Mutating a minibinder against a reverse transcriptase-like protein

The target is a reverse transcriptase-like protein from Clostridia, possibly a single domain of it.

Target sequence: MIKAYLAGISSLYEGEDIEVRYSIYEDQELISKESLIMEYKKPAIVGEVALLTLLKKLEKFKGKEIAVTVNDAALCELIRGTSTTKNKDVQDMVKKVQKELSKFENVVIKNVSVNHIELAKWNEVLQG

Starting binder sequence: SRLFDEIRRILYRIFRGEYSDYEYVEYLFRNDLEYVLRELGFSADEVERIAERLAYMYKDYYNDEDYDGDLDFVVAVAYNIVVNRILFQ

Here is the predicted structure of the unmutated complex.
């Protein structure tokens, strides 16, 4: 089983680089941990950009059970289709994420914003 | 975290309010977040920069630019900006 933890970190200033952090575990063993500096994206789409980046790294595990943990309720609702938006940039990114997800046999995306124990673990595994 | 819940409550309160003066909105973000952010280790300059960013988001929200007038959406994005800066500074 693959467990991945993800943060998309928006810049404070428009035009500045963003950061994507992830940690990937296979059967409780850390196999990858990265901090990627990427070109500016507006805050409304950083979550989707980060998730797409991680999913492309996970393609080699596409036949396995995968759990992705985020601290981002809006991202989870948009990807699941339980929330929608008229923002074209968000819609386009959601479609790209959903297309990438279709390559995988079993991916569950979980938000931990309201679970203090899970949030603390998410933070711990992403410090670096 | 109790402080992260307080951040979310402050963000909802300010984004829900109708204000015509965006400099006053920046003051509200700075004033209401200062204690929480200082407790979490931010400098006064960092608090001001966060407040400035949030005031621009407030302007975008009320000008119907990126958030469709969706209060939950804009607060979720703002929350992620603040919380991720706290955690990964």
């Amino acid at each position: 089983m693959i467990k991945a933890y993800l943060a998309g970190i928006s810049s404070l200033y428009e035009g500045e680089d963003i950061e994507v952090r992830y940690s990937i575990y296979e059967d409780q063993e850390l196999i990858s941990k990265e901090s990627l500096i990427m070109e500016y994206k507006k805050p409304a789409i950083v979550g989707e950009v980060a998730l797409l980046t991680l999913l492309k790294k996970l393609e080699k595990f596409k036949g396995k059970e995968i759990a992705v943990t985020v601290n981002d309720a809006a991202l989870c609702e948009l990807i699941r289709g339980t929330s929608t938006t008229k923002n074209k940039d968000v819609q386009d990114m959601v479609k790209k994420v959903q297309k990438e997800l279709s390559k995988f046999e079993n991916v569950v995306i979980k938000n931990v914003s309201v679970n203090h124990i899970e949030l603390a673990k998410w933070n711990e595994v992403l410090q670096g | 975290s109790r402080l992260f819940d307080e951040i979310r409550r402050i963000l909802y309160r300010i984004f829900r309010g109708e204000y015509s003066d965006y400099e006053y909105v920046e003051y509200l973000f700075r004033n209401d977040l200062e204690y929480v952010l200082r407790e979490l280790g931010f400098s006064a300059d960092e608090v001001e920069r966060i407040a400035e960013r949030l005031a621009y988001m407030y302007k975008d929200y009320y000008n119907d630019e990126d958030y469709d007038g969706d209060l939950d959406f804009v607060v979720a994005v703002a929350y992620n900006i603040v919380v991720n800066r706290i955690l990964f500074q």

Every structure and binding outcome here is a computed prediction, not a measurement.

Problem: What happens when the starting binder takes Tyr67Ser, in the loop before its last helix, and Leu87Val, near that helix's end?

Solution: The pair is expected to hurt. Tyr67 rested against target Ala44, whereas the small serine only grazes target Lys86, and the binder's Asp66 loses its salt bridge to target Lys42. Val87 keeps leucine's contacts with target Trp122, Asn123 and Gln127, so the loop change may be the costlier one.

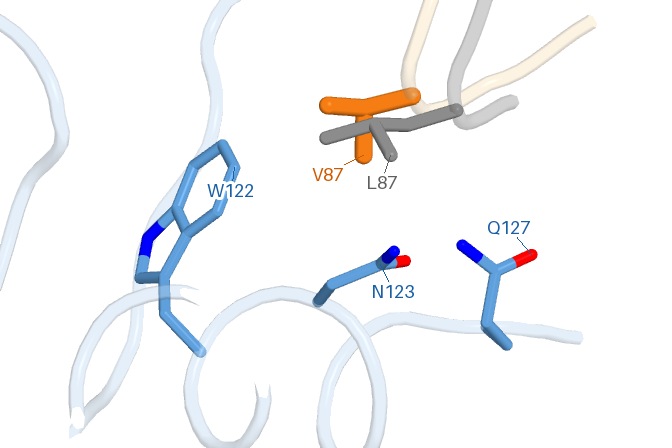
Leu87Val beside target Trp122, Asn123 and Gln127, with the old side chain gray, the new one orange and target residues blue. Here and below, any dashes link polar atoms that lie close in one sampled model; only those that persist from model to model count as bonds in the text.

Problem: How does the starting binder fare with Tyr67Leu and, in the last helix, Asn80His?

Solution: It is less likely to bind, by the model. Leu67 leaves target Ala44 for target Asn87. His80 trades asparagine's hydrogen bond with target Asp72 for one to the backbone of target Gly8, while still touching Asp72. Either change could be responsible.

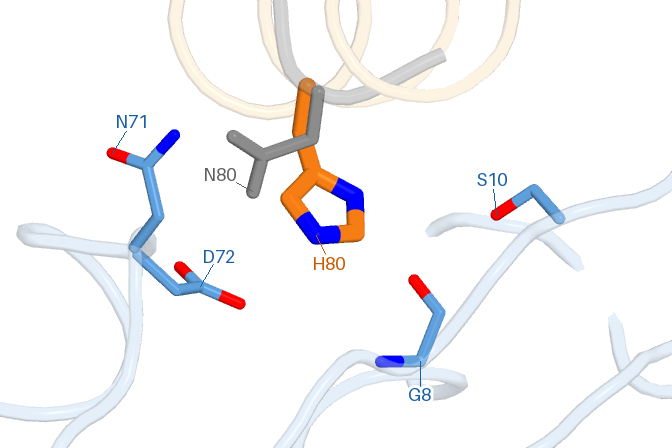
Asn80His with target Gly8, Asn71 and Asp72.

Problem: What do Arg85Glu and Phe88Tyr do at the end of the last helix?

Solution: They are expected to hurt. Arg85 hydrogen-bonded to the backbone of target Ser10, but glutamate finds no lasting partner. Phe88 nestled among target Ala7, Ile9, Arg21, Trp122, Leu126 and Gln127, and tyrosine retains only Ile9. Its hydroxyl may fit poorly in this largely nonpolar pocket.

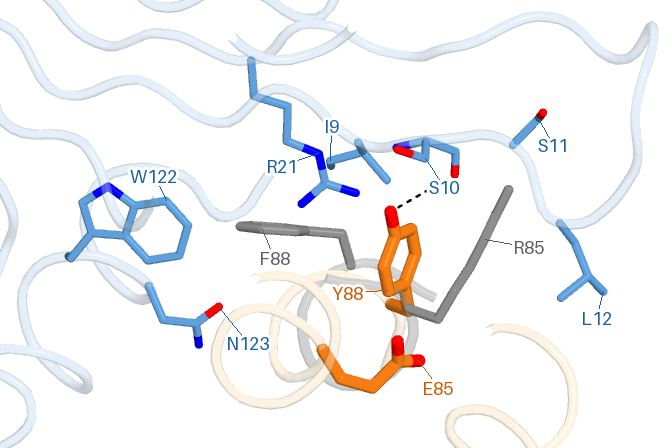
Phe88Tyr and Arg85Glu near target Ile9, Ser10, Arg21 and Trp122.

Problem: What follows from Arg53Gln, in the third helix, and Asp66Trp, in the loop after it?

Solution: This mutant is far more likely to bind, by the model, and becomes the best design so far. Asp66 made a salt bridge with target Lys42 and hydrogen bonds with target Asn87. Tryptophan instead spreads across target Lys42, Ala44, Asp89 and Val90, while the binder's Asp60 takes over the salt bridge. Gln53 stays against target Leu12, lets go of Pro43 and moves its hydrogen bond from the backbone of Leu12 to that of Ser11. Burying a large ring while preserving the charge pair plausibly explains the gain, though the mutations are not tested apart.

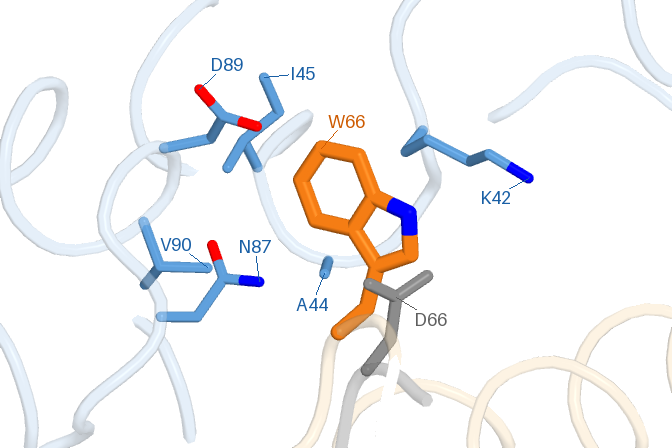
Asp66Trp among target Lys42, Ala44, Asp89 and Val90.

Problem: With Gln53 and Trp66 carried forward, what is the effect of Phe73Leu and Leu87Pro, both in the last helix?

Solution: The model expects them to hurt badly. Phe73 covered target Ala74, Leu78 and Val90, whereas leucine merely brushes target Thr85 and Asn87. Pro87 keeps target Asn123 but loses Trp122 and the backbone hydrogen bond to Gln127. Proline lacks an amide hydrogen and may distort the helix end.

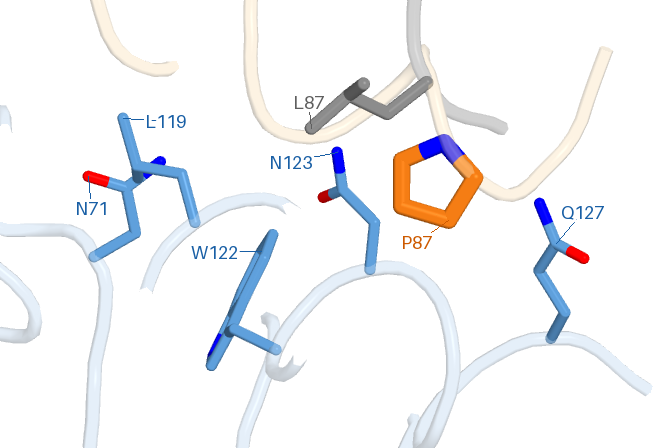
Leu87Pro beside target Trp122, Asn123 and Gln127.

Problem: How do the loop mutation Glu65Leu and the helix mutation Leu87Glu compare with the best design so far?

Solution: Binding becomes much less likely, by the model. Position 65 loses its backbone hydrogen bond to target Asn87. Glu87 abandons target Trp122, Asn123 and Gln127 for Leu119, and the binder shifts on the target. A charged side chain is probably a poor substitute for leucine against a tryptophan ring.

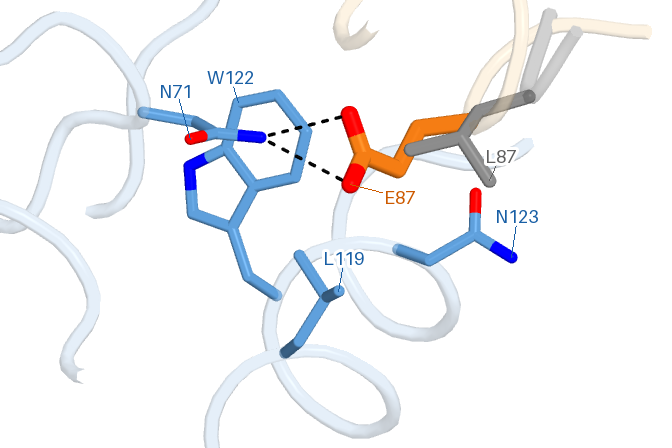
Leu87Glu near target Leu119, Trp122 and Asn123.

Problem: What if the last helix takes Arg85Gln and Phe88Met?

Solution: These mutations are expected to hurt. Gln85 still touches target Leu12 but drops arginine's hydrogen bond to the Ser10 backbone. Of the pocket that held Phe88, methionine reaches only target Ile9. Being nonpolar seems insufficient here, and the flat ring's shape may matter too.

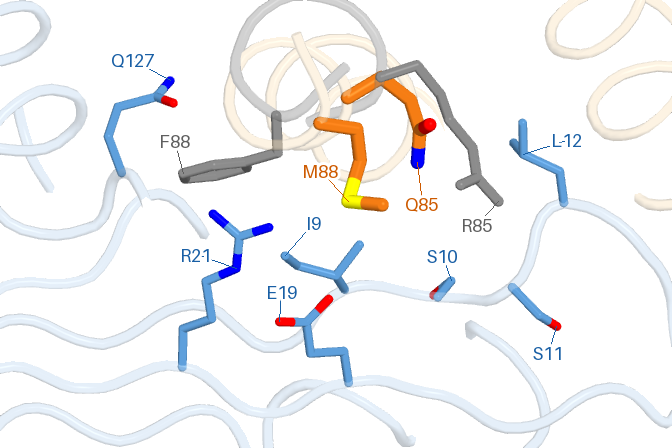
Phe88Met and Arg85Gln with target Ile9, Ser10, Leu12 and Arg21.

Problem: What comes of Ser1His, at the binder's N-terminus, together with Leu87Phe?

Solution: The model expects no real difference, and neither mutation is kept. His1 loses the backbone hydrogen bond that serine made to target His116. Phe87 preserves leucine's contacts and adds target Leu119. Position 87 appears to have room for a larger nonpolar group, although a gain and a loss could be cancelling.

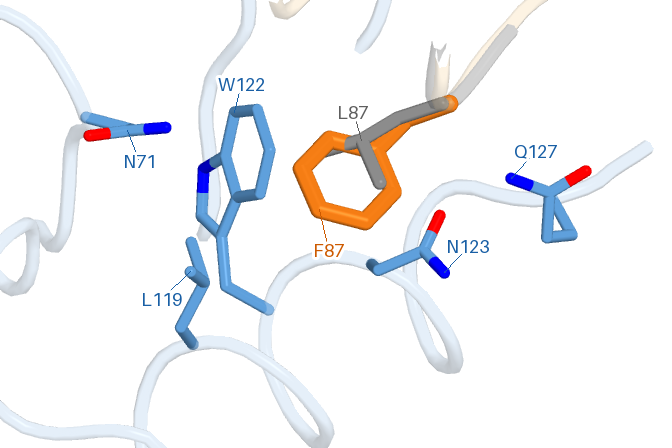
Leu87Phe against target Leu119, Trp122 and Asn123.

Problem: How does the binder respond to Asp68Leu, in the loop, and Phe88Pro?

Solution: It is far less likely to bind, by the model. Asp68 lay against target Lys86 and hydrogen-bonded to its backbone, a bond leucine's side chain cannot make, and the contact disappears. Pro88 touches only target Ile9. The binder's Leu87 moves toward the vacated pocket, reaching target Ile9 and Leu126, apparently without making up the loss.

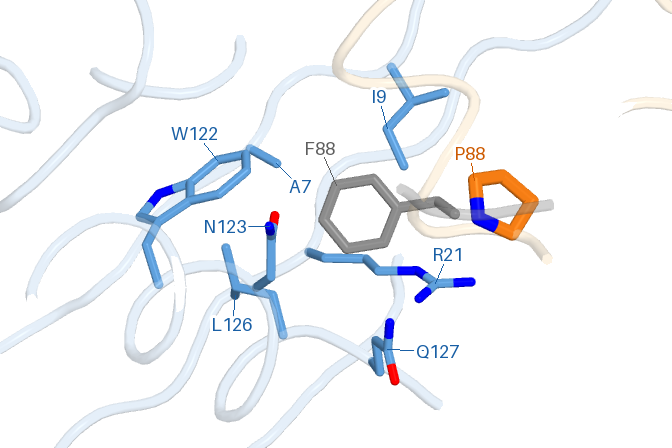
Phe88Pro among target Ala7, Ile9, Arg21, Trp122 and Leu126.

Problem: What is the result of Ile50Val, in the third helix, combined with Leu87Val?

Solution: The combination is expected to hurt greatly. Ile50 only grazed target Leu12 before valine lost that touch, and Val87 keeps leucine's partners. Elsewhere, the binder's Asp68 loses its hydrogen bond to target Lys86, and Phe88 parts from target Gln127. These modest changes do not readily explain so large a drop.

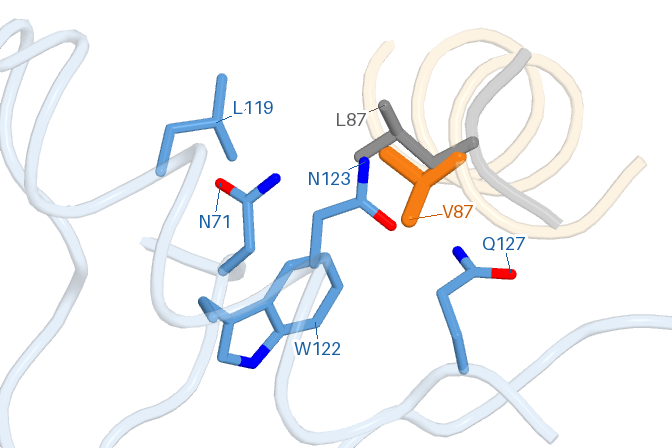
Leu87Val with target Trp122, Asn123 and Gln127.

Problem: What happens when Asp68Glu, Leu87Phe and Phe88Trp each lengthen or enlarge a side chain?

Solution: By the model, the mutant is much less likely to bind. Glu68 still touches target Lys86 but loses the hydrogen bond. Phe87 takes over the pocket formerly held by Phe88, while Trp88 lies against target Ile9 and hydrogen-bonds to Glu19. Tryptophan may be too large for the pocket, forcing the helix end to rearrange.

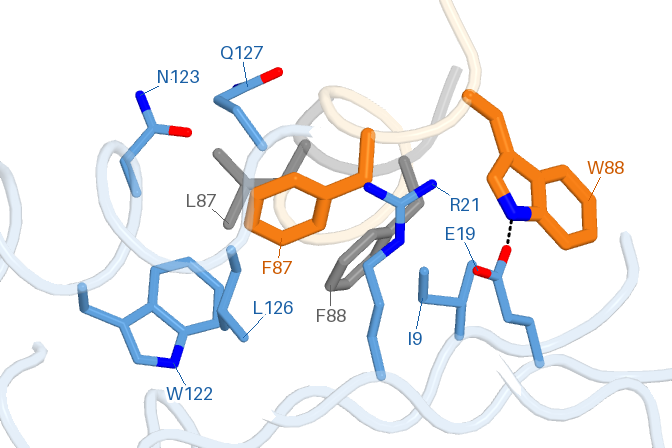
Leu87Phe and Phe88Trp near target Ile9, Glu19, Arg21 and Trp122, with the old binder laid onto the new pose.

Problem: What do Tyr22Phe, in the second helix, and Ile81Phe and Arg85Gln, in the last, do together?

Solution: They are expected to help, and this mutant becomes the best design so far. Position 22 has no lasting target contact either way. Ile81 touched target Ser10 and Pro43, whereas Phe81 leans on target Leu12, a suitably nonpolar partner. Gln85 gives up Leu12 but this time keeps the hydrogen bond to the Ser10 backbone. The binder's Met57 now meets target Pro43, and its Asn80 switches from target Asp72 to the Asn71 backbone. No single mutation can be credited.

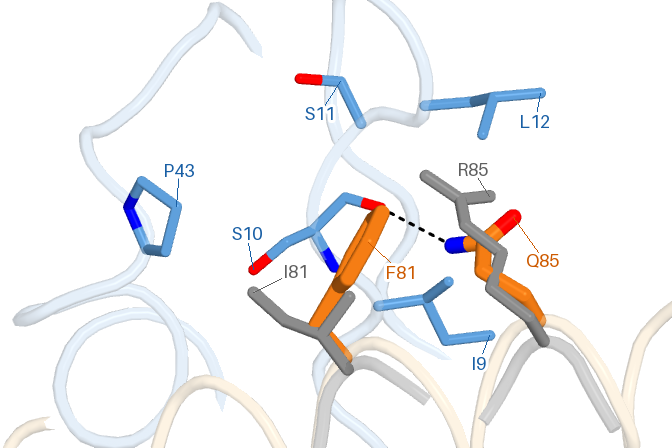
Arg85Gln and Ile81Phe beside target Ser10, Leu12 and Pro43.

Problem: With those three mutations also carried forward, how do Phe73Leu and Ala76Lys fare in the last helix?

Solution: The model expects them to hurt. Leu73 keeps target Val90 but exchanges Ala74 and Leu78 for Ala44 and Asn87. Lys76 presses on target Ala74, which alanine scarcely reached. The binder shifts, and its Arg49 loses target Leu12 and Tyr13, so the cost may be spread across the interface.

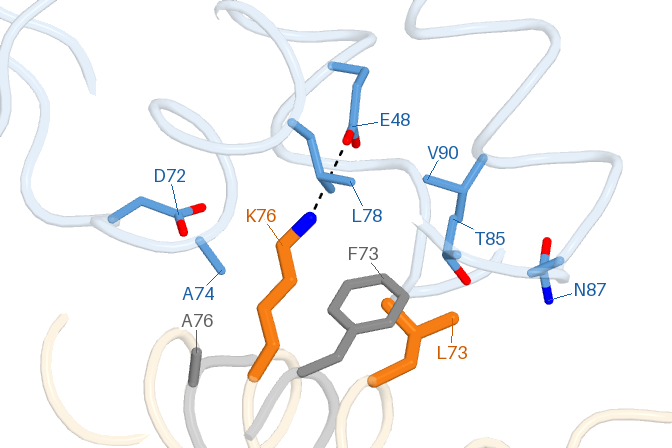
Phe73Leu and Ala76Lys near target Ala74, Leu78, Asn87 and Val90.

Problem: What if Phe73Leu comes with Val47Ile, in the third helix, and Asp64Gly, in the loop?

Solution: Binding is less likely, by the model. Positions 47 and 64 make no lasting target contact before or after. Leu73 holds target Ala74 and Leu78 but swaps Val90 for Thr85, and the binder's Trp66 loses target Lys42, Ala44 and Ile45. The smaller leucine or a more flexible, glycine-containing loop might unsettle the tryptophan.

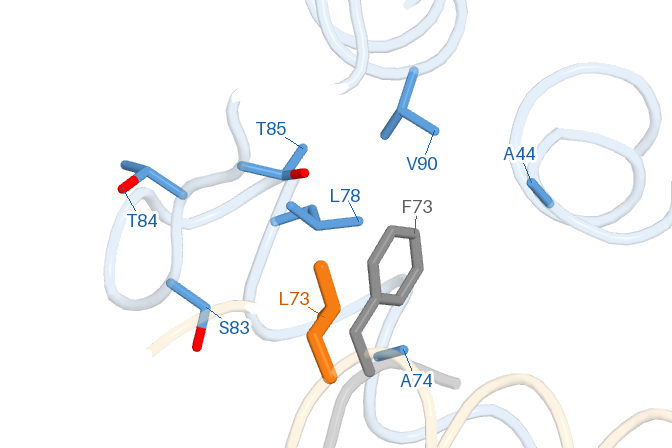
Phe73Leu with target Ala74, Leu78, Thr85 and Val90.

Problem: What is the outcome of Tyr56Asp, in the third helix, alongside Phe73Leu?

Solution: This pair is expected to hurt severely. Tyr56 lay against target Glu14, whereas aspartate, possibly repelled by that like charge, only skims target Tyr13. Leu73 leaves its nonpolar patch for target Asn87, and the binder's Asp60 and Trp66 both lose target Lys42. Leucine's partners vary from mutant to mutant, suggesting it anchors less firmly than phenylalanine.

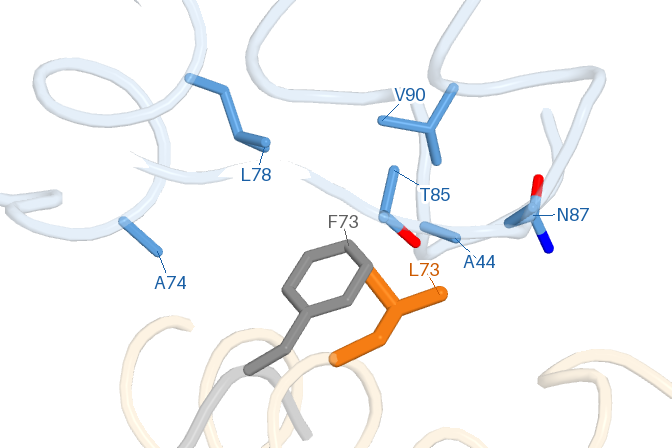
Phe73Leu near target Ala74, Leu78, Asn87 and Val90.

Problem: How do Arg16Ala in the first helix, Gly69Asp in the loop and Ala76Lys affect the binder?

Solution: They leave it less likely to bind, by the model. Positions 16 and 69 have no lasting target partner in either form. Lys76 gains a salt bridge to target Glu77, but the binder's Gln53 and Tyr56 lose target Glu14, and Trp66 loses target Lys42. Replacing glycine may strain the loop, though the contacts do not establish a cause.

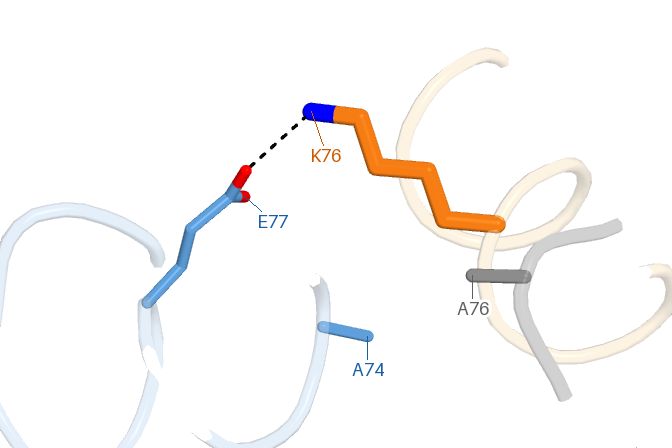
Ala76Lys beside target Ala74 and Glu77.

Problem: What do Ala76Phe and Phe81Tyr do in the last helix?

Solution: They are expected to hurt a great deal. Phe76 makes fuller contact with target Ala74. Tyr81 keeps target Leu12, hydrogen-bonds to its backbone and adds Ser10. Meanwhile, the binder's Gln53 and Asn80 lose their hydrogen bonds to the backbones of target Ser11 and Asn71. The extra bulk may displace these neighbors, but the size of the drop is hard to explain.

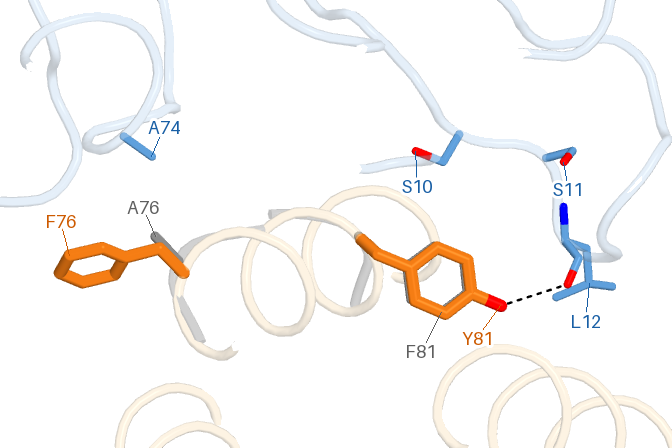
Phe81Tyr and Ala76Phe with target Ser10, Leu12 and Ala74.

Problem: What happens when Gln53Arg and Trp66Asp restore the starting residues, together with Arg49Glu in the third helix?

Solution: The model rates this mutant less likely to bind. Glu49 loses arginine's contacts with target Leu12 and Tyr13, although Arg53 reaches both and forms a salt bridge with target Glu16. Asp66 pairs with target Lys42 in place of the binder's Asp60, but leaves tryptophan's contacts with target Ala44, Ile45, Asp89 and Val90 behind. This fits a benefit from tryptophan without isolating it.

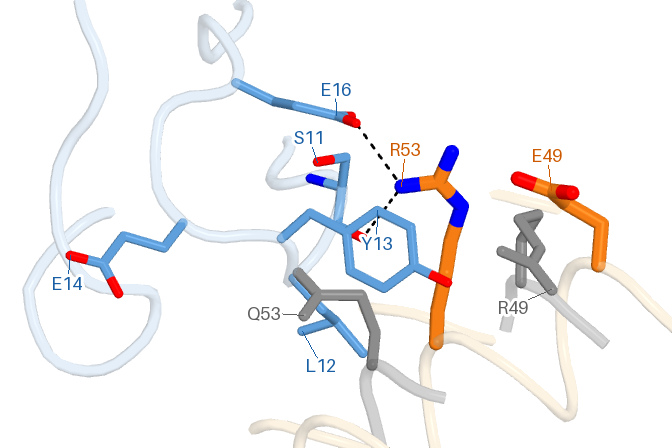
Gln53Arg and Arg49Glu near target Leu12, Tyr13 and Glu16.

The best design overall carries Tyr22Phe, Arg53Gln, Asp66Trp, Ile81Phe and Arg85Gln. By the model, it is far more likely to bind than the starting design, and its interface is predicted with confidence.

Final binder sequence: SRLFDEIRRILYRIFRGEYSDFEYVEYLFRNDLEYVLRELGFSADEVERIAEQLAYMYKDYYNDEWYDGDLDFVVAVAYNFVVNQILFQ

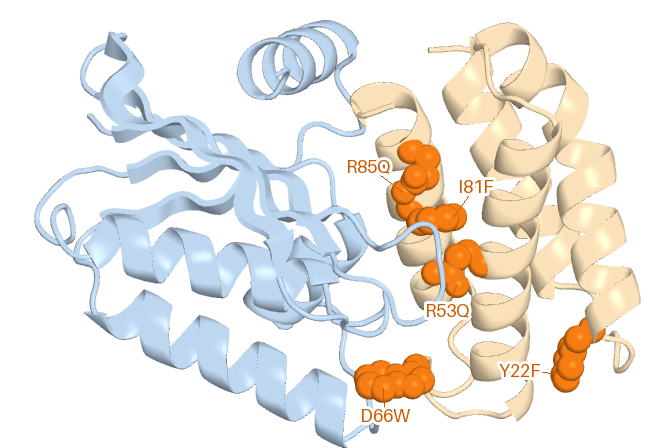
The whole final complex, with the target pale blue, the binder pale orange and side chains that differ from the start as orange spheres.

The predictions favor a binder anchored by aromatic side chains: Trp66 over target Lys42, Ala44 and Val90, Phe73 on target Ala74, Leu78 and Val90, Phe81 against target Leu12, and Phe88 in the pocket around target Ile9, Trp122 and Leu126. Binder position 87 suits leucine, and apparently tolerates phenylalanine, against target Trp122. Around these anchors, the favored design pairs Asp60 with target Lys42 and uses Gln53, Asp68, Asn80 and Gln85 to hydrogen-bond to the target's backbone. Its Arg49 and Tyr56 cover the target loop from Leu12 to Glu14.

The predictions disfavor replacing Phe88, shrinking Phe73, altering Tyr67 or Asp68, enlarging Ala76, putting proline or valine at 87, and placing acidic residues at 49, 56, 85 or 87. Since every mutant combines mutations, these are tendencies rather than isolated effects. A new hydrogen bond or salt bridge is not, by itself, enough to make predicted binding more likely.